User: The target is the nitrite reductase small subunit NirD from Piscirickettsiaceae.

Target sequence: MNEFQPVCKVDELVPDAGVAALMQDTQIALFYVGGEVFAMDNFDPVGRANVMSRGMTGDLNGELMVASPLQKQHYSLRSGECLDNPEIVIPVYEACIDGDWVKVRVP

Starting minibinder: QSELEEFLEKFLSGDEDSYELYKEFDKFWYEDVFGEDPEEYDDSPGYINFSDEQLRDILKDEAEFLLELLEQ

Expert: Every structure and effect here comes from a prediction model, with no binding measurements behind it.

User: Is the predicted effect of p.Tyr47Pro on affinity positive, negative, or null?

Expert: Essentially null, so the starting design remains the reference. The binder's loop residue Tyr47 lies against target Ala20 and hydrogen-bonds to target Arg54, whereas proline only grazes Val19 and Ala20. Binder Gly46 also loses its backbone hydrogen bond to target Ala20, so both bonds appear dispensable.

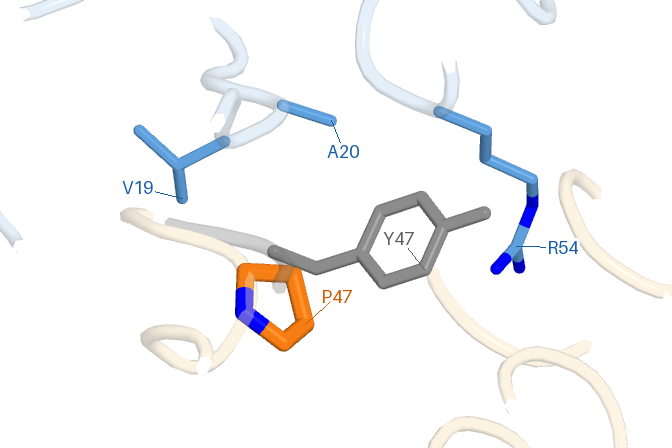
The p.Tyr47Pro swap (old side chain gray, new orange) beside target Val19, Ala20 and Arg54 (blue). Dashes in these pictures mark polar contacts in a single prediction; some don't hold up in repeat predictions, and the text doesn't count them.

User: Could p.Trp29Glu/p.Phe34Gln cost the binder some of its grip on the target?

Expert: Yes, the predicted grip loosens. In the binder's third helix, Trp29 covers target Val51, Arg54 and Pro69, while Phe34 covers Arg54, Met56 and Pro69. Polar replacements probably suit this largely nonpolar patch poorly, but the variant's pose is uncertain and neither swap can be blamed alone.

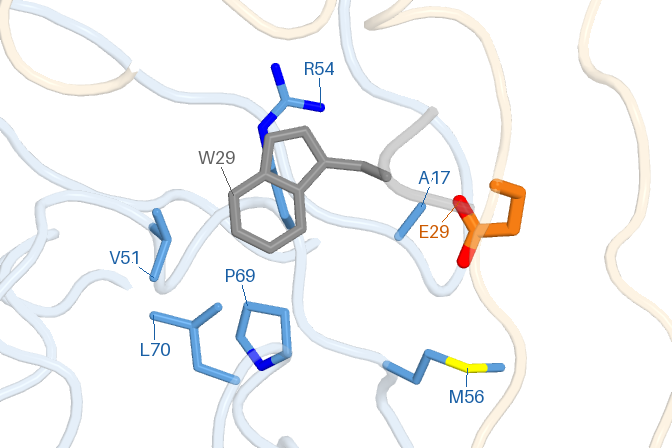
The p.Trp29Glu swap, laid onto the reference pose, near target Val51, Arg54 and Pro69.

User: Explain what p.Ile48Lys does to binding.

Expert: It is predicted to impair binding. Binder loop residue Ile48 nestles among target Cys8, Val19 and Ala21, and its backbone hydrogen-bonds to the strand bearing Ala20 and Leu22. No reliable pose emerges with lysine, whose charge is probably unwelcome among those hydrophobic side chains.

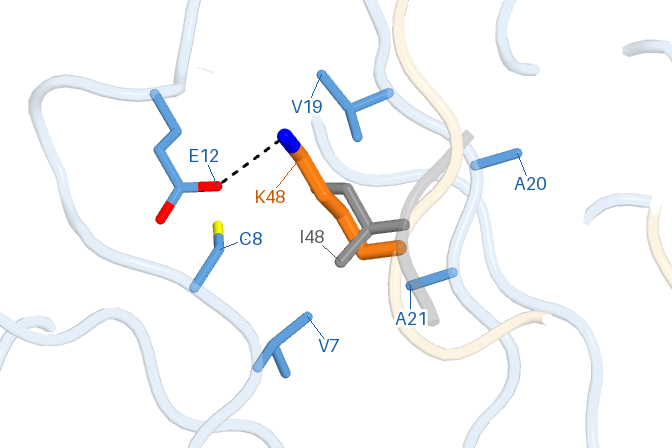
The p.Ile48Lys swap near target Cys8, Val19 and Ala21.

User: Is the effect of p.Asp26Asn/p.Phe34Glu/p.Leu66Glu positive, negative, or null?

Expert: Strongly negative in the prediction. Binder Asp26 gives up the charge that pairs with target Arg54, and an acid replaces the Phe34 ring beside target Met56 and Pro69. Leu66, in the binder's fourth helix, has no steady target contact but could support the fold. The new pose is unreliable, and the causes cannot be separated.

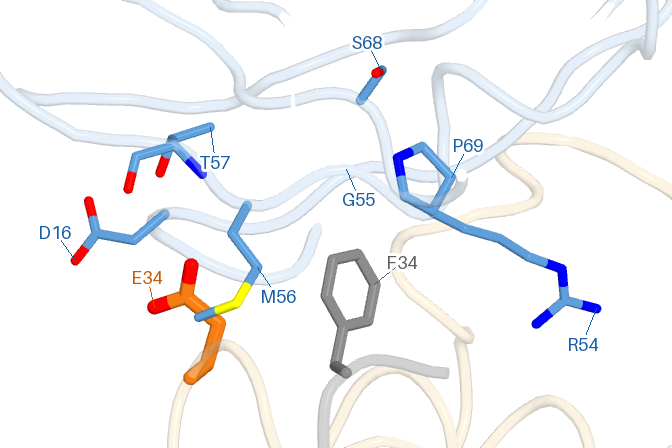
The p.Phe34Glu swap, laid onto the reference pose, near target Arg54, Met56 and Pro69.

User: Could p.Asn49Ile/p.Phe50Met weaken the binder's hold?

Expert: Yes, the modelled hold weakens sharply. In the binder's loop, Asn49 only brushes target Val7 and Leu22, but Phe50 rests on Ala20, Ala21, Leu22 and Gln27. Flexible methionine may be a poor substitute for that flat ring, although the Asn49 swap could contribute and the variant cannot be placed with confidence.

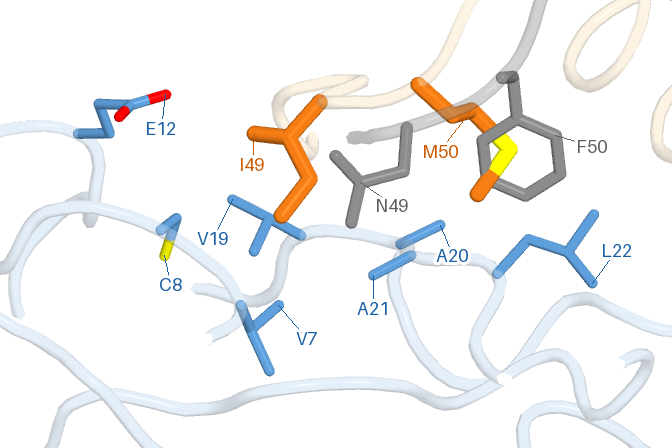
The p.Asn49Ile/p.Phe50Met swaps near target Val7, Ala20, Ala21 and Leu22.

User: What does p.Phe25Gln do to binding?

Expert: It leaves predicted binding about unchanged. Binder Phe25, in a loop, scarcely reaches target Arg54, and glutamine makes no lasting contact, so there seems little to lose.

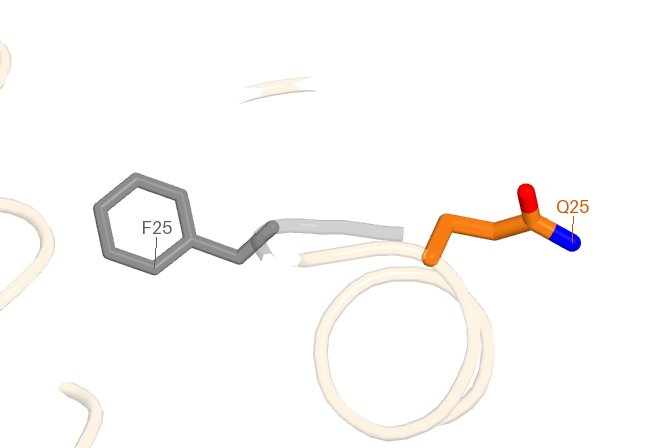
The p.Phe25Gln swap, with the old binder laid onto the new pose and no target residue close enough to draw.

User: Is p.Phe65Tyr positive, negative, or null for affinity?

Expert: Roughly null, as computed. Phe65, in the binder's fourth helix, leans on target Ala49. Tyrosine keeps that contact, adds target Gly47 and Leu70, and hydrogen-bonds to the Gly47 backbone, while binder Tyr30 meets target Met56. These additions bring no clear benefit, and the swap is not kept.

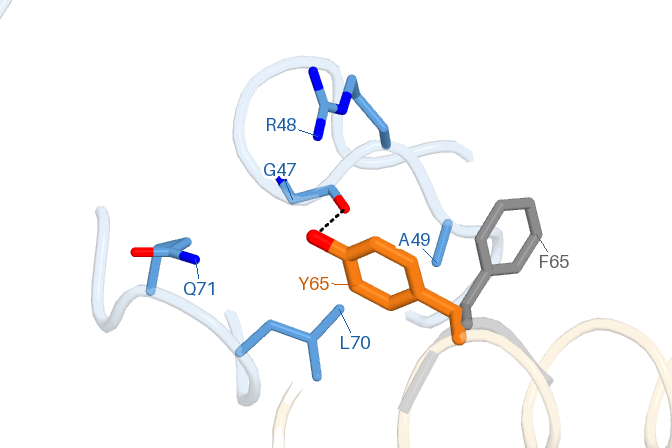
The p.Phe65Tyr swap beside target Gly47, Ala49 and Leu70.

User: Could p.Gly46Met/p.Asn49Val/p.Phe65Met cost the binder some grip?

Expert: Yes, the grip is expected to loosen. Binder Gly46 hydrogen-bonds to the target Ala20 backbone, Asn49 sits lightly by target Leu22, and Phe65 touches target Ala49. Replacing glycine or adding branched valine might distort the binder's loop, but without a dependable pose the cause stays open.

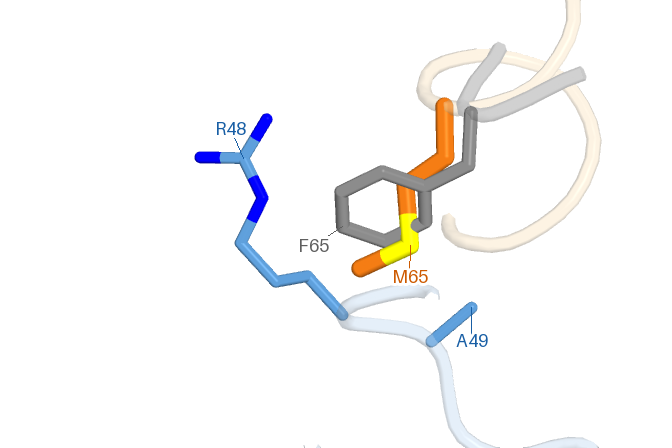
The p.Phe65Met swap, laid onto the reference pose, near target Arg48 and Ala49.

User: Explain what p.Asp26Thr does to binding.

Expert: Predicted binding stays much the same. Asp26, in the binder's third helix, forms a salt bridge with target Arg54, which short, neutral threonine hardly reaches. The starting design evidently tolerates that loss, perhaps because binder Glu62 offers Arg54 another acidic partner.

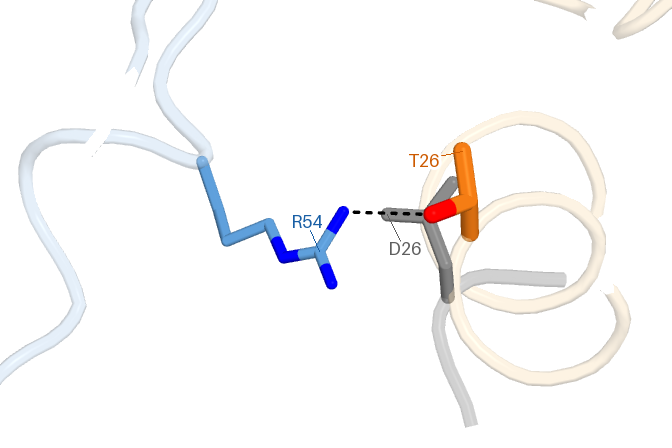
The p.Asp26Thr swap beside target Arg54.

User: Is the effect of p.Phe34Gln/p.Ser44Val/p.Glu62Lys positive, negative, or null?

Expert: The prediction is negative. The binder loses its Phe34 ring on target Met56 and Pro69, and lysine puts a positive charge where Glu62, in the fourth helix, pairs with target Arg54. Either could hurt, while loop residue Ser44 only skims target Val14 and Val19. The pose is too uncertain to confirm an explanation.

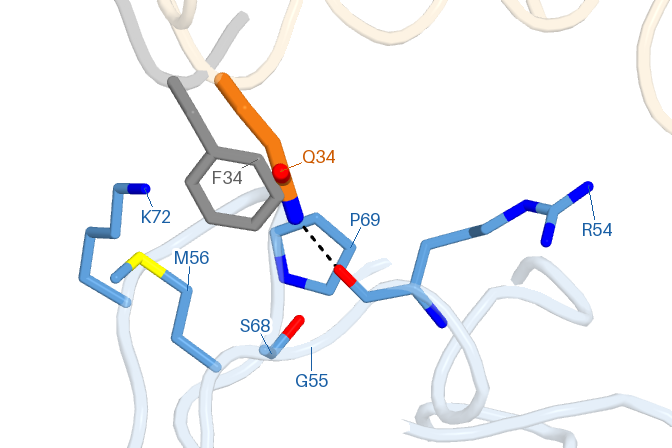
The p.Phe34Gln swap near target Arg54, Met56 and Pro69.

User: Could p.Phe34Trp/p.Tyr47Trp loosen the grip?

Expert: No, the predicted grip stays about as before, and the starting design is still the reference. Binder Trp34 retains target Met56 and Pro69 and trades Arg54 for Gly55, Ala67, Ser68 and Lys72. Binder Trp47 lies on target Ala20 and Arg54 without tyrosine's hydrogen bond. Larger aromatics seem to fit, with no net advantage.

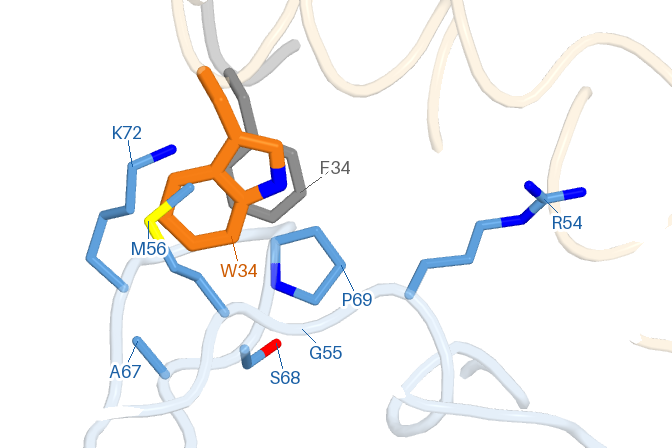
The p.Phe34Trp swap beside target Gly55, Met56, Ala67, Pro69 and Lys72.

User: What does p.Phe25His/p.Ile58Gln/p.Phe65Ala do to binding?

Expert: It enhances predicted binding, and this variant becomes the reference. In the binder's fourth helix, Ile58 hardly touches target Gln27, whereas glutamine hydrogen-bonds to it and to the target Asn50 backbone. Binder Ala65 contacts target Leu70 in place of Ala49, binder His25 has no steady partner, and binder Phe34 gains target Gly55. Glutamine's amide plausibly suits its polar neighbours, but no swap is isolated.

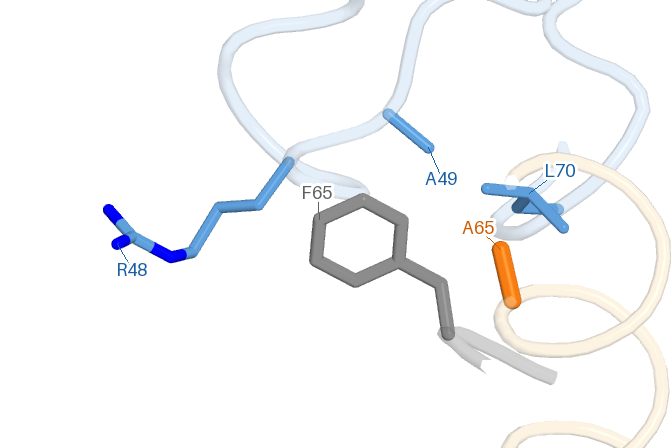
The p.Phe65Ala swap near target Arg48, Ala49 and Leu70.

User: On this reference, is p.Tyr47Pro positive, negative, or null?

Expert: Positive in the model, so it joins the reference. As before, proline gives up the hydrogen bond to target Arg54 and only grazes Val19 and Ala20, and binder Gly46 loses its bond to Ala20. This time binder Phe34 also gains target Ala67. Proline may stiffen the loop usefully, but the contacts do not really explain why it helps here and is neutral in the starting design.

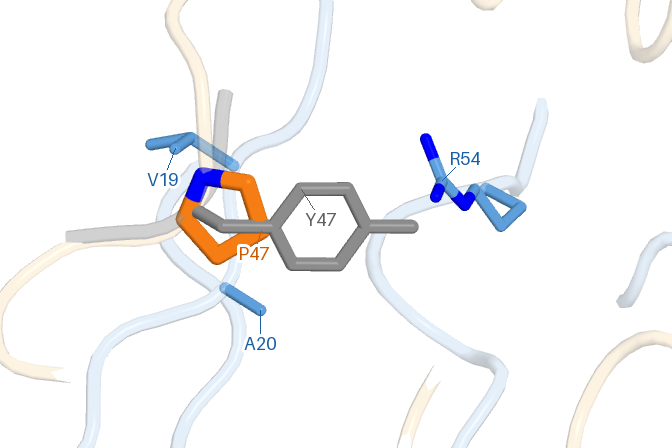
The p.Tyr47Pro swap beside target Val19, Ala20 and Arg54.

User: Could p.Asp26Gln cost the binder some of its hold?

Expert: Yes, the computed hold slackens. Binder Gln26 rests against target Arg54 but cannot form aspartate's salt bridge. Since threonine is tolerated in the starting design, lost charge is not a complete explanation: the bridge may matter more in this reference, or glutamine may fit less well.

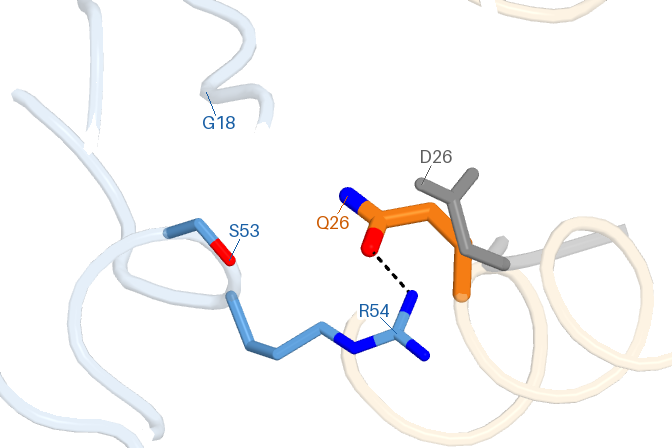
The p.Asp26Gln swap near target Gly18, Ser53 and Arg54.

User: Explain what p.Phe34Thr does to binding.

Expert: It is predicted to impair binding severely. Binder Phe34 now spans target Gly55, Met56, Ala67, Pro69 and Lys72, and threonine holds none of them steadily. Binder Val33 also loses target Pro69, and binder Ala65 loses target Leu70. This single swap suggests that a large ring here anchors the surrounding interface.

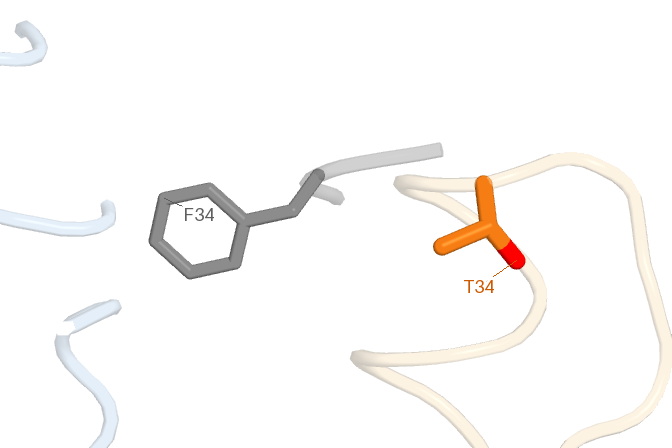
The p.Phe34Thr swap, with the old binder laid onto the new pose and no target residue close enough to draw.

User: Is p.Asp26Ile/p.Pro47Gly/p.Ala65Lys positive, negative, or null for affinity?

Expert: Strongly negative, by prediction. Binder Ile26 touches target Arg54 without a salt bridge, and flexible binder Gly47 just brushes target Ala20. Binder Lys65 extends beyond target Leu70 to Gly47, Arg48 and Ala49, hydrogen-bonding to the target Gly47 backbone. The pose shifts: binder Tyr30 meets target Arg54, while binder Phe34 leaves target Gly55 and Met56. The new contacts apparently cannot compensate, though the responsible swap is unknown.

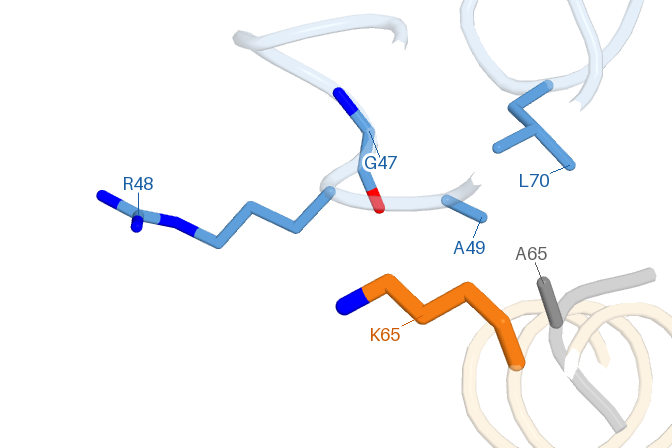
The p.Ala65Lys swap beside target Gly47, Arg48, Ala49 and Leu70.

User: Could p.Asp42Glu/p.Glu62Asp weaken the grip?

Expert: Yes, the predicted grip weakens greatly. Binder Glu62 lies on target Val51 and forms a salt bridge with Arg54. Aspartate keeps Val51 but loses Arg54, hydrogen-bonding to the target Asn50 backbone instead. The binder's loop position 42 loses its faint touch on target Val14. Elsewhere, binder Tyr22 engages target Arg54 and binder Ala65 leaves target Leu70. Aspartate's shorter reach is a likely cause, though it is not tested alone.

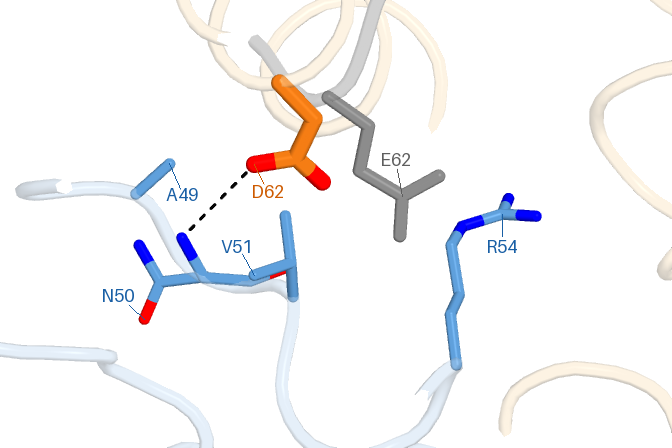
The p.Glu62Asp swap near target Asn50, Val51 and Arg54.

User: What does p.Glu36Val/p.Ile48Tyr do to binding?

Expert: It is predicted to enhance binding, and both swaps enter the reference. Binder Tyr48 preserves isoleucine's packing on target Val7, Cys8, Val19 and Ala21 and its backbone bonds to Ala20 and Leu22, while adding a hydrogen bond to target Glu12. In the same loop, Val36 touches target Met56 less than glutamate does. Binder Tyr30 now hydrogen-bonds to the target Gly18 backbone, and binder Asp42 and Pro45 settle against target Val14 and Glu12, respectively. A ring with a polar tip plausibly suits this hydrophobic site with an acidic rim, although Val36 may share the credit.

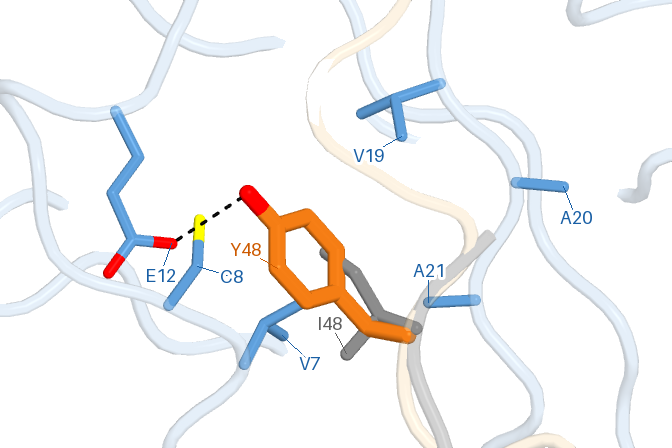
The p.Ile48Tyr swap beside target Val7, Cys8, Glu12, Val19 and Ala21.

User: Which design comes out best overall?

Expert: The one carrying p.Phe25His/p.Glu36Val/p.Tyr47Pro/p.Ile48Tyr/p.Ile58Gln/p.Phe65Ala. It is predicted to bind far better than the starting design, with a confidently modelled interface.

Its sequence is: QSELEEFLEKFLSGDEDSYELYKEHDKFWYEDVFGVDPEEYDDSPGPYNFSDEQLRDQLKDEAEALLELLEQ

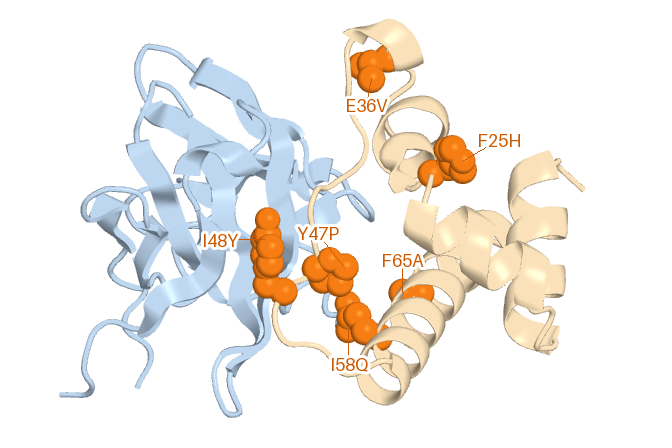
The final complex, with the target pale blue, the binder pale orange and side chains that differ from the start as orange spheres.

User: What does this target want from a binder?

Expert: The predictions favor a large aromatic at binder position 34, over target Met56 and Pro69, with Trp29 alongside. They also favor a binder loop that pairs its backbone with target Ala20 and Leu22, presenting Phe50 and a largely hydrophobic residue at 48, with tyrosine there reaching target Glu12.

Around target Arg54, they favor full-length glutamate at binder position 62 and, in the improved design, aspartate at 26. Binder Gln58 supplies hydrogen bonds to target Gln27 and Asn50, proline at 47 helps in the right background, and positions 25 and 65 need no ring.

They argue against small or polar residues at binder position 34, lysine at 48 and, less certainly because other swaps are involved, replacing Trp29 or Phe50 and shortening Glu62 or reversing its charge.